# Edits to a minibinder against an SRPBCC family protein

The target is an SRPBCC family protein.

Target sequence: MKNHDVQSVNIAASPEKVFDYIAKPENLPNWTRAFKKADQKSALLITPEGELQIDLETRVDANSGTIDWYMTMPDGTVGTAFSRVTEDGDGQAIYSFVLMAPPVPLEMVEGALSAQIGQLADELKKLQQILN

Starting binder sequence: GRPLTPEQRALAREMRDYMRKWMGPPSSPFFAPPMFHSPKFKELYRRFKELGMTAENMRKIFESL

Structure prediction before any mutation:
């Protein structure tokens, strides 16, 4: 049973341009579905039951091209996502994303991950459209 | 597998209906869906365990979304 999924998109822009855009938390609302606002310390998520404030830590390393997120929910649980911008060999970018299953009971892991996979694909396509 | 009792079937419908509220926007796949941390979902899952429902029952609920 997998607890993760890996997706990537090619983006017709320099790795530096792609990295700089994604590394800014304030851009998250432009390409993700759930973020209404985000900054260096926190984010506001849109949910069917209202808006939800979370802590957000964005860890970046420009030398490796990595952008990782640590998101703390009000109940103290921590979600994670990991990503990397890589040069494609022609001066453009590959953006790869490791989607982690949420911290849920074991019997829900596969279903929760499966529910998220299509939404990630849509978000990565939106990101590509913005940056191409 | 074993047929669900009427009480188990009613809970499965309740869980499916609640989860369907979250299946469109605004869920975000890379930040864990807030649904799983909501008090309502935790109560539904507590009842699920109390009624002895199985991992296969949970999988079928996800498939029905």
């Amino acid at each position: 049973m997998k607890n993760h999924d890996v997706q990537s998109v090619n983006i017709a822009a320099s790795p530096e341009k792609v990295f700089d855009y994604i590394a800014k938390p304030e851009n998250l609302p432009n390409w993700t579905r759930a973020f209404k606002k985000a900054d260096q310390k926190s984010a506001l998520l849109i949910t069917p039951e209202g808006e939800l404030q979370i802590d957000l830590e964005t860890r970046v390393d420009a030398n490796s091209g990595t952008i990782d997120w640590y998101m703390t929910m009000p109940d103290g649980t921590v979600g994670t996502a990991f990503s990397r911008v890589t040069e494609d060999g022609d001066g453009q970018a590959i953006y790869s994303f490791v989607l982690m299953a949420p911290p849920v009971p074991l019997e829900m892991v596969e279903g929760a991950l499966s529910a998220q996979i299509g939404q990630l694909a849509d978000e990565l396509k939106k990101l590509q459209q913005i940056l191409n | 597998g074993r047929p669900l009792t009427p009480e188990q079937r009613a809970l499965a419908r309740e869980m499916r209906d609640y989860m369907r509220k979250w299946m469109g926007p605004p869920s975000s796949p890379f930040f864990a869906p807030p649904m799983f941390h909501s008090p309502k979902f935790k109560e539904l899952y507590r009842r699920f365990k109390e009624l002895g429902m199985t991992a296969e029952n949970m999988r079928k609920i996800f498939e029905s979304l």

All structures here are predicted, and every binding outcome is calculated from them, not measured.

## Trial 1: F31->Y

F31->Y, in the binder's helix 2, is predicted to improve binding greatly. Phenylalanine lies against target F35, W69 and M71. Tyrosine instead meets target A34, I46 and T47 and hydrogen-bonds to the I46 backbone. Meanwhile, binder F30 reaches target M71, and binder S28 gains a hydrogen bond to target E123. The added hydroxyl probably favors a position where it has a polar partner. This variant becomes the incumbent, on which further edits are made.

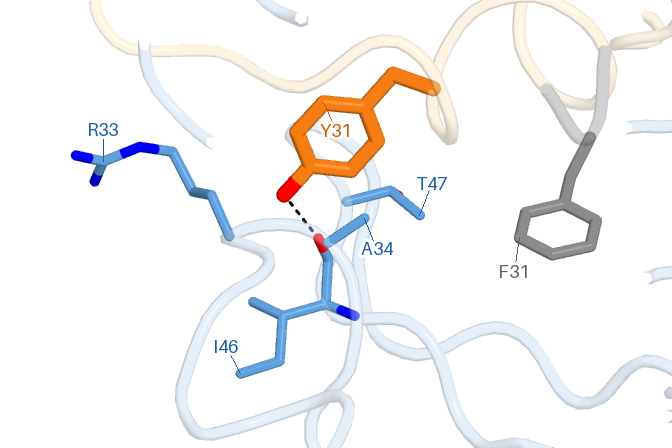
F31->Y with the old binder laid onto the new pose: old side chain gray, new one orange, and target R33, A34, I46 and T47 blue. Only one of the repeated predictions is pictured each time, with dashes for its possible hydrogen bonds; the text follows the consensus of the predictions, so the two can differ.

## Trial 2: W22->T, M23->Y, P29->N

With W22->T, M23->Y and P29->N, the design ranks far worse than the incumbent. In binder helix 1, W22 covers target T47, P48 and E49, and M23 touches target A115. Binder P29, in helix 2, rests against target Q116, Q119 and L120. The variant cannot be placed reliably, so its contacts are unknown, though losing a broad ring and a rigid proline may contribute.

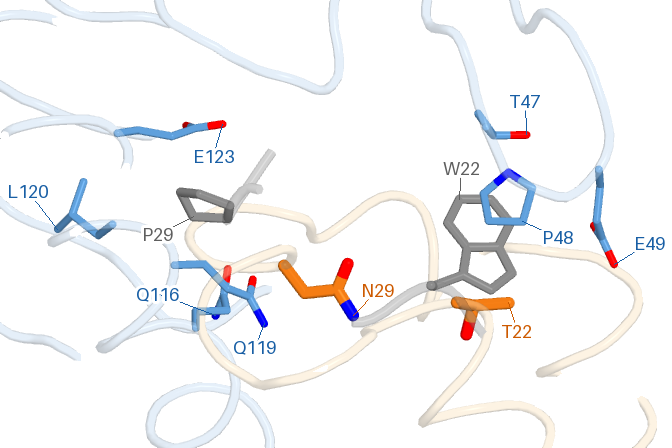
P29->N and W22->T laid onto the incumbent's pose, near target P48, E49, Q116 and Q119.

## Trial 3: S27->P, A32->E, L65->I

The calculation strongly disfavors S27->P, A32->E and L65->I. Binder loop residue 27 loosens its contact with target Q119, and position 65 has little contact before or after. In helix 2, E32 hydrogen-bonds to target Q116 but brings a charge beside nonpolar P102 and A112, which may be costly. Binder M23 also loses its backbone hydrogen bond to target Q119.

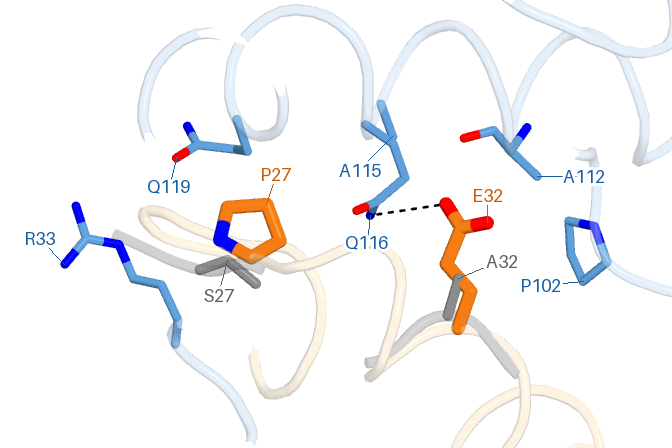
A32->E and S27->P with target P102, A112, Q116 and Q119.

## Trial 4: S28->Y, K42->R, M58->W

Combining S28->Y, K42->R and M58->W makes the design much less likely to bind, by the model. In the incumbent, loop residue S28 hydrogen-bonds to target E123, K42 in helix 3 forms a salt bridge with target D75, and M58 in helix 4 touches target E107 and M108. All three replacements are larger, so crowding is plausible, but no dependable pose is available to show it.

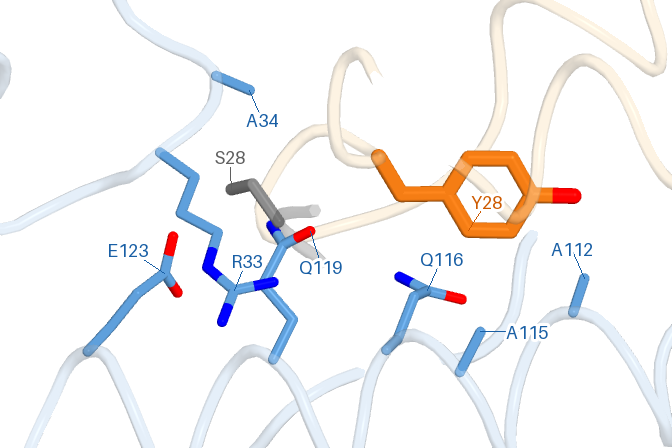
S28->Y near target R33, A34, Q119 and E123.

## Trial 5: S27->Q, S28->N, A32->Y

S27->Q, S28->N and A32->Y are together predicted to impair binding severely. Both binder loop residues now only graze the target, and the hydrogen bond to target E123 disappears. Where binder A32 touches target P102 and Q116, tyrosine extends across M71, M73, G79, P102 and P103. The pose shifts, suggesting that the ring finds room at the expense of existing contacts.

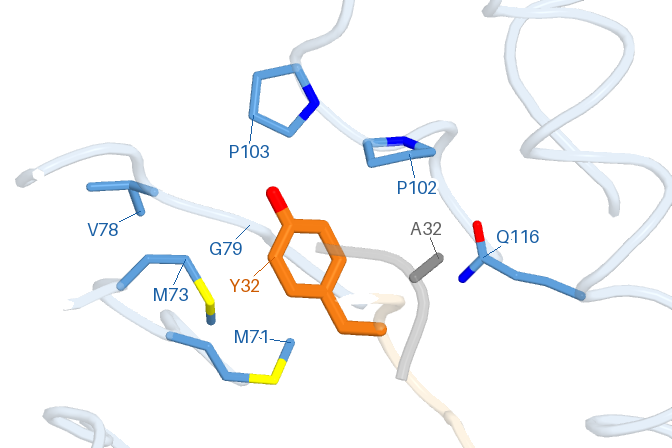
A32->Y among target M71, M73, G79, P102 and P103.

## Trial 6: F30->W, F36->Y, H37->V

The helix 2 edits F30->W, F36->Y and H37->V rank worse as a set. Binder W30 adds contact with target W69 and a hydrogen bond to E123. Binder Y36 keeps the same nonpolar target neighbors, P102, V104, M108 and A112, with no evident partner for its hydroxyl. Valine cannot reproduce binder H37's hydrogen bonds to target D75, T77 and the P103 backbone. Either drawback could offset the tryptophan's new contacts.

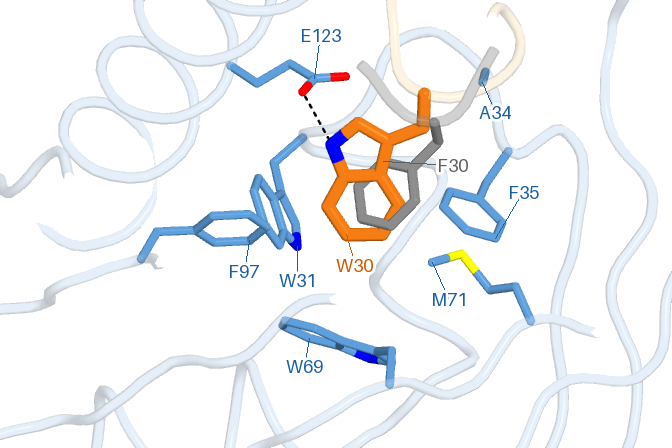
F30->W with target F35, W69, M71, F97 and E123.

## Trial 7: W22->Y, S27->G, P34->Y

A variant carrying W22->Y, S27->G and P34->Y is predicted to bind worse. Binder Y22 keeps tryptophan's neighbors and hydrogen-bonds to target E49, while the backbone of binder G27 bonds to target R33. In helix 2, residue 34 trades target L45 for L52. These contacts do not explain the decline, although adding glycine and removing proline may make the backbone too flexible.

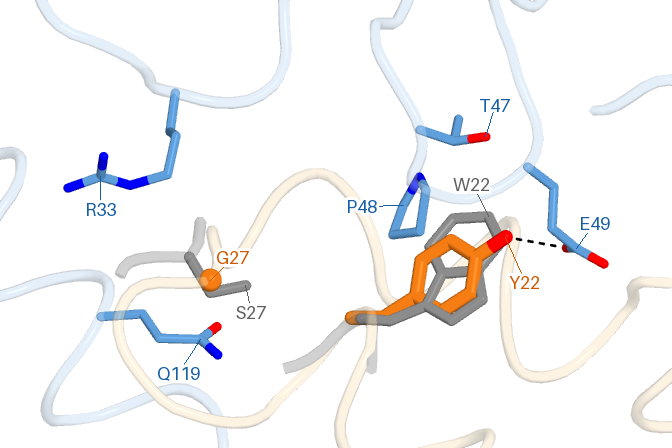
W22->Y and S27->G beside target R33, T47, P48 and E49.

## Trial 8: F30->D, A32->R

F30->D with A32->R ranks far worse, leaving the trial 1 design as the incumbent. Binder F30 sits among target T32, F35, M71 and F97, whereas aspartate leaves this pocket and merely brushes Q119. Binder R32 keeps no consistent contact, and the pose changes. A short, charged side chain is probably a poor substitute for a ring in such hydrophobic surroundings.

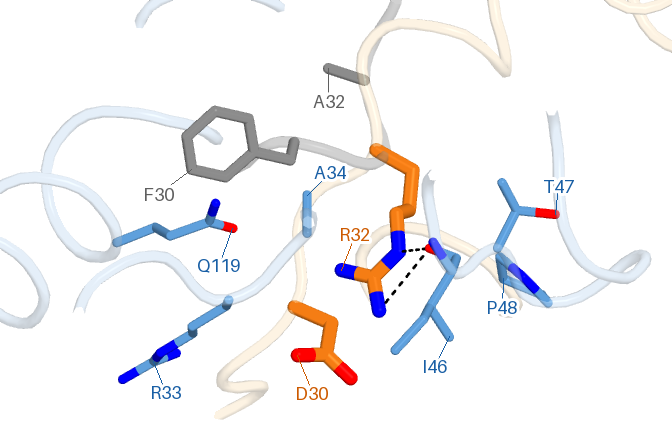
F30->D and A32->R with the old binder laid onto the new pose, near target R33, A34, I46 and Q119.

## Trial 9: P33->T, H37->S

The calculation favors P33->T with H37->S, both in helix 2, and this variant becomes the incumbent. Binder T33 stays against target M73 and G79 but leaves P102. Binder S37 touches target M73 and T77 without histidine's hydrogen bonds, and binder Y31 gains target P48. The contacts offer no clear reason for the gain, but they suggest that those hydrogen bonds are dispensable.

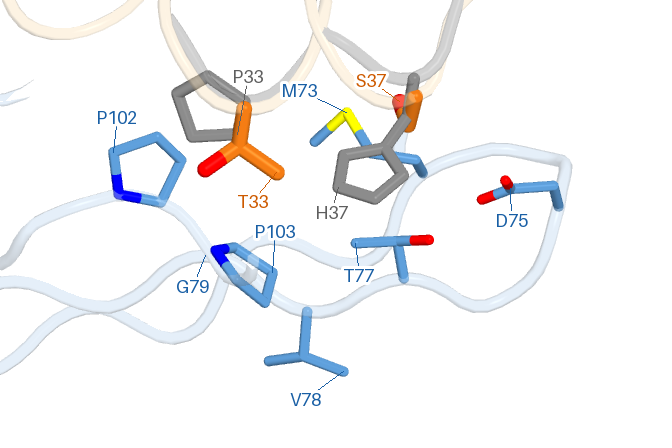
H37->S and P33->T with target M73, D75, T77, G79 and P102.

## Trial 10: M23->I, S28->A, Y45->L

M23->I, S28->A and Y45->L are jointly predicted to impair binding. Binder I23 still touches target A115, while a backbone hydrogen bond to target Q119 passes from binder position 23 to 28. Alanine lacks serine's hydroxyl for target E123. In helix 3, L45 keeps target M108 but loses P105 and the hydrogen bond to E107. Removing two hydroxyl-to-carboxylate bonds is a plausible cost.

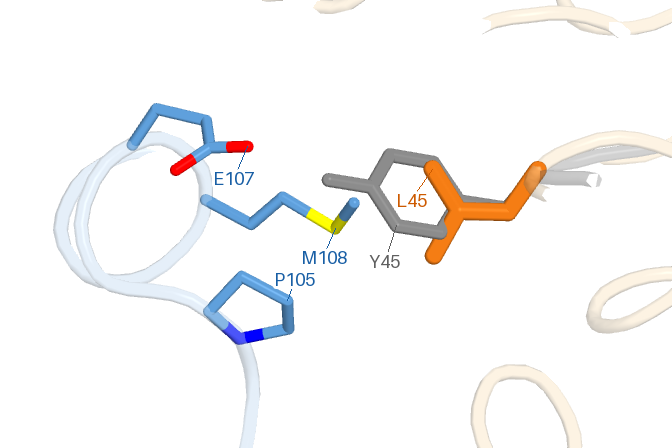
Y45->L beside target P105, E107 and M108.

## Trial 11: F30->W, Y31->L, T33->L

With F30->W, Y31->L and T33->L, the design is predicted to bind better and becomes the incumbent. Binder W30 retains phenylalanine's pocket, adds target A34 and W69, and hydrogen-bonds to E123, as its ring NH allows. Binder L33 spreads over target M73, T77, P102 and P103, a largely nonpolar patch suited to leucine. Binder L31 keeps only target A34. Gains at positions 30 and 33 may outweigh that loss, though no edit is tested alone.

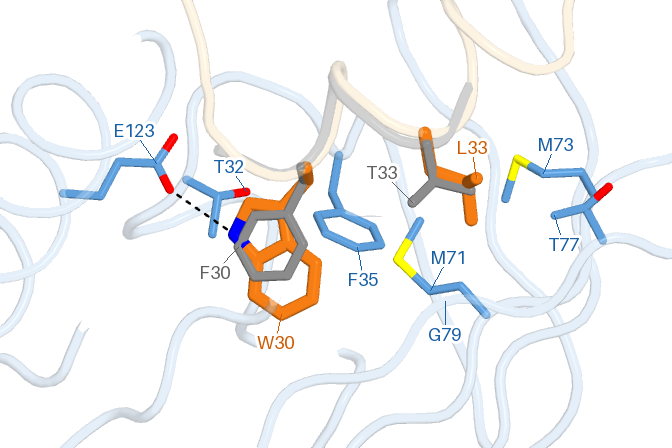
F30->W and T33->L with target F35, M71, M73, T77 and E123.

## Trial 12: L33->A, F36->R, F41->Y

By the model, L33->A, F36->R and F41->Y make binding far less likely. Binder A33 scarcely reaches the patch that leucine covers. Binder R36 leaves target P102, V104, M108 and A112 for T77, P103 and a hydrogen bond to the V78 backbone. In helix 3, Y41 loses target M108. One new polar contact apparently cannot replace so much hydrophobic packing.

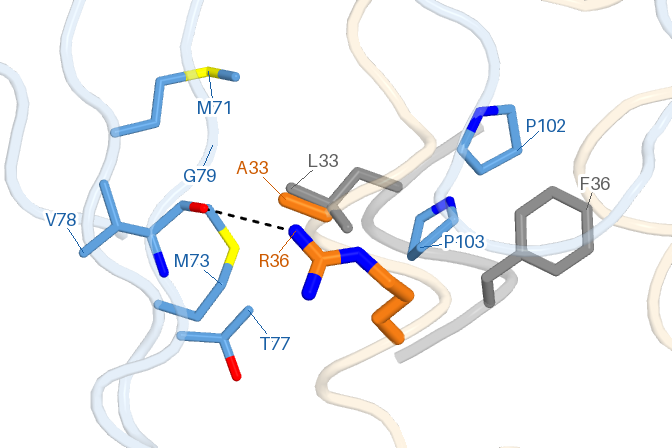
L33->A and F36->R near target M73, T77, V78 and P103.

## Trial 13: S28->Y

S28->Y alone ranks far worse than the incumbent. Serine fits against target R33 and A34, hydrogen-bonds to E123, and bonds through its backbone to Q119. Tyrosine only skims target R33, and binder M23 loses its own bond to target Q119. This single edit accounts for the decline, probably because the ring is too large to put its hydroxyl where serine's sits.

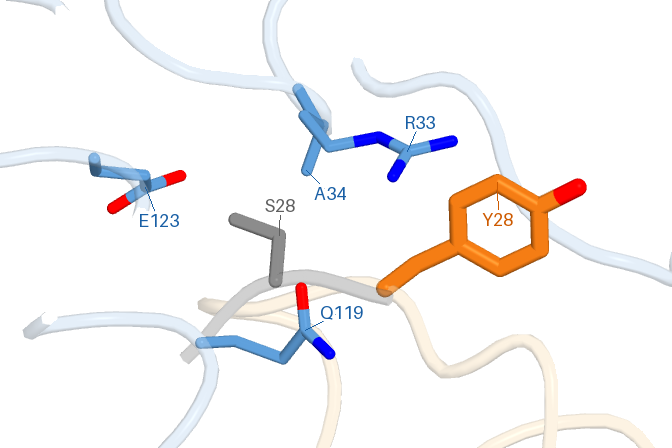
S28->Y with target R33, A34, Q119 and E123.

## Trial 14: S28->Q, A55->L

The pair S28->Q and A55->L is disfavored by the calculation. Binder Q28 stays against target R33 and A34 and hydrogen-bonds to the R33 backbone, but gives up the bonds to Q119 and E123. In helix 4, residue 55 touches target E107 either way, while binder M58 loses that contact. Glutamine is polar but may be too long to stand in for serine.

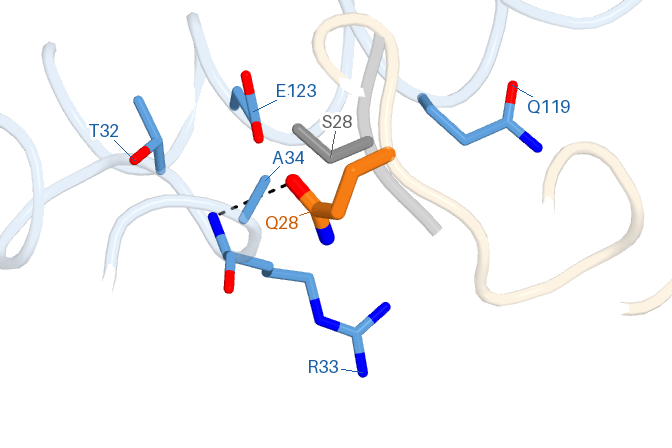
S28->Q among target T32, R33, A34, Q119 and E123.

## Trial 15: S28->H, F41->Y, K42->R

After S28->H, F41->Y and K42->R, the design is predicted to bind much worse. In binder helix 3, Y41 preserves the contact with target M108, and R42 the salt bridge with target D75. Binder H28 touches target R33 and A34 but makes neither of serine's hydrogen bonds. That fits the other losses at position 28, although the helix 3 edits may contribute.

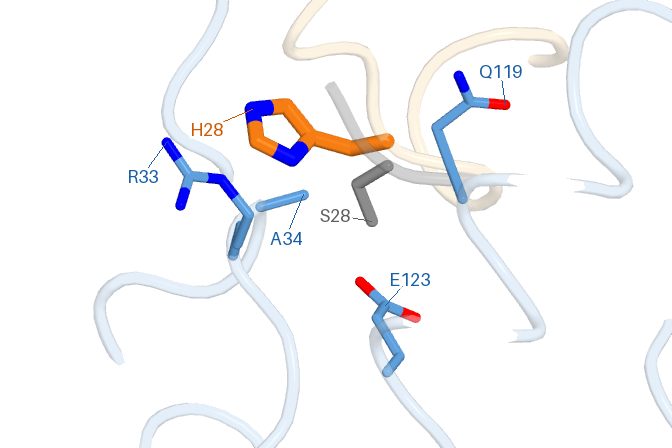
S28->H beside target R33, A34, Q119 and E123.

## Trial 16: W30->F, F62->Y

W30->F with F62->Y ranks worse, so the incumbent stays. Binder F30 gives up target A34, W69 and the hydrogen bond to E123. In helix 4, Y62 adds target A112 and a hydrogen bond to the M108 backbone, while binder A55 and M58 lose target E107. The result is consistent with a preference for W30, but does not isolate it.

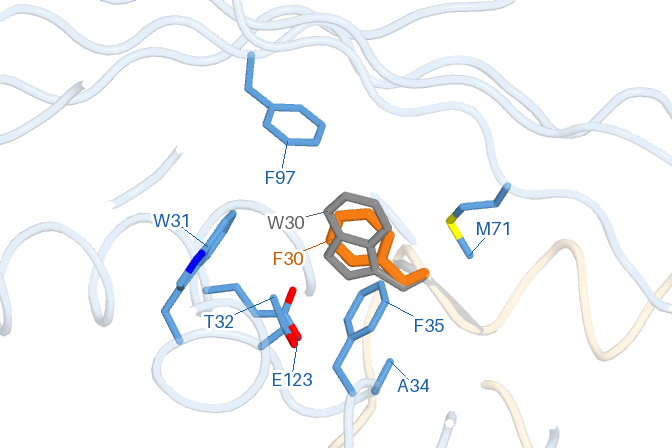
W30->F with target A34, F35, M71, F97 and E123.

## The best-ranked design

The trial 11 design ranks best overall and far better than the start. Its net edits are F30->W, F31->L, P33->L and H37->S, all in helix 2, and its interface is predicted with confidence.

Final binder sequence: GRPLTPEQRALAREMRDYMRKWMGPPSSPWLALPMFSSPKFKELYRRFKELGMTAENMRKIFESL

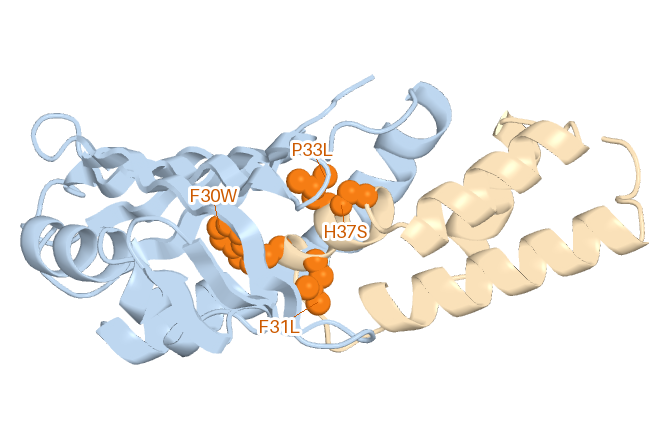
The whole final complex, with the target pale blue, the binder pale orange, and side chains that differ from the start as orange spheres.

## What this target wants from a binder

The predictions favor an interface centered on binder helix 2 and the loop before it. Position 30 suits a large aromatic against target F35, W69, M71 and F97. Tryptophan also reaches target E123, although it does not guarantee a better rank, as trial 6 shows. The best design places L33 over target M73 and P102, and F36 against target V104, M108 and A112. At binder position 31, tyrosine ranks far above phenylalanine, and leucine is tolerated alongside W30 and L33.

Small side chains are favored nearby. Binder S28 hydrogen-bonds to target E123, and every variant replacing it ranks worse. The best design also keeps alanine at 32 and has serine at 37, though evidence for both comes from combined edits.

Around this center, the favored designs retain binder W22 over target P48, binder K42 paired with target D75, and binder Y45 bonded to target E107. Binder F41, M58 and F62 surround target M108.

The predictions argue against bulk at binder position 28 and, less directly, against charge at 30, 32 or 36. They give little support to adding a hydrogen bond at the expense of established packing.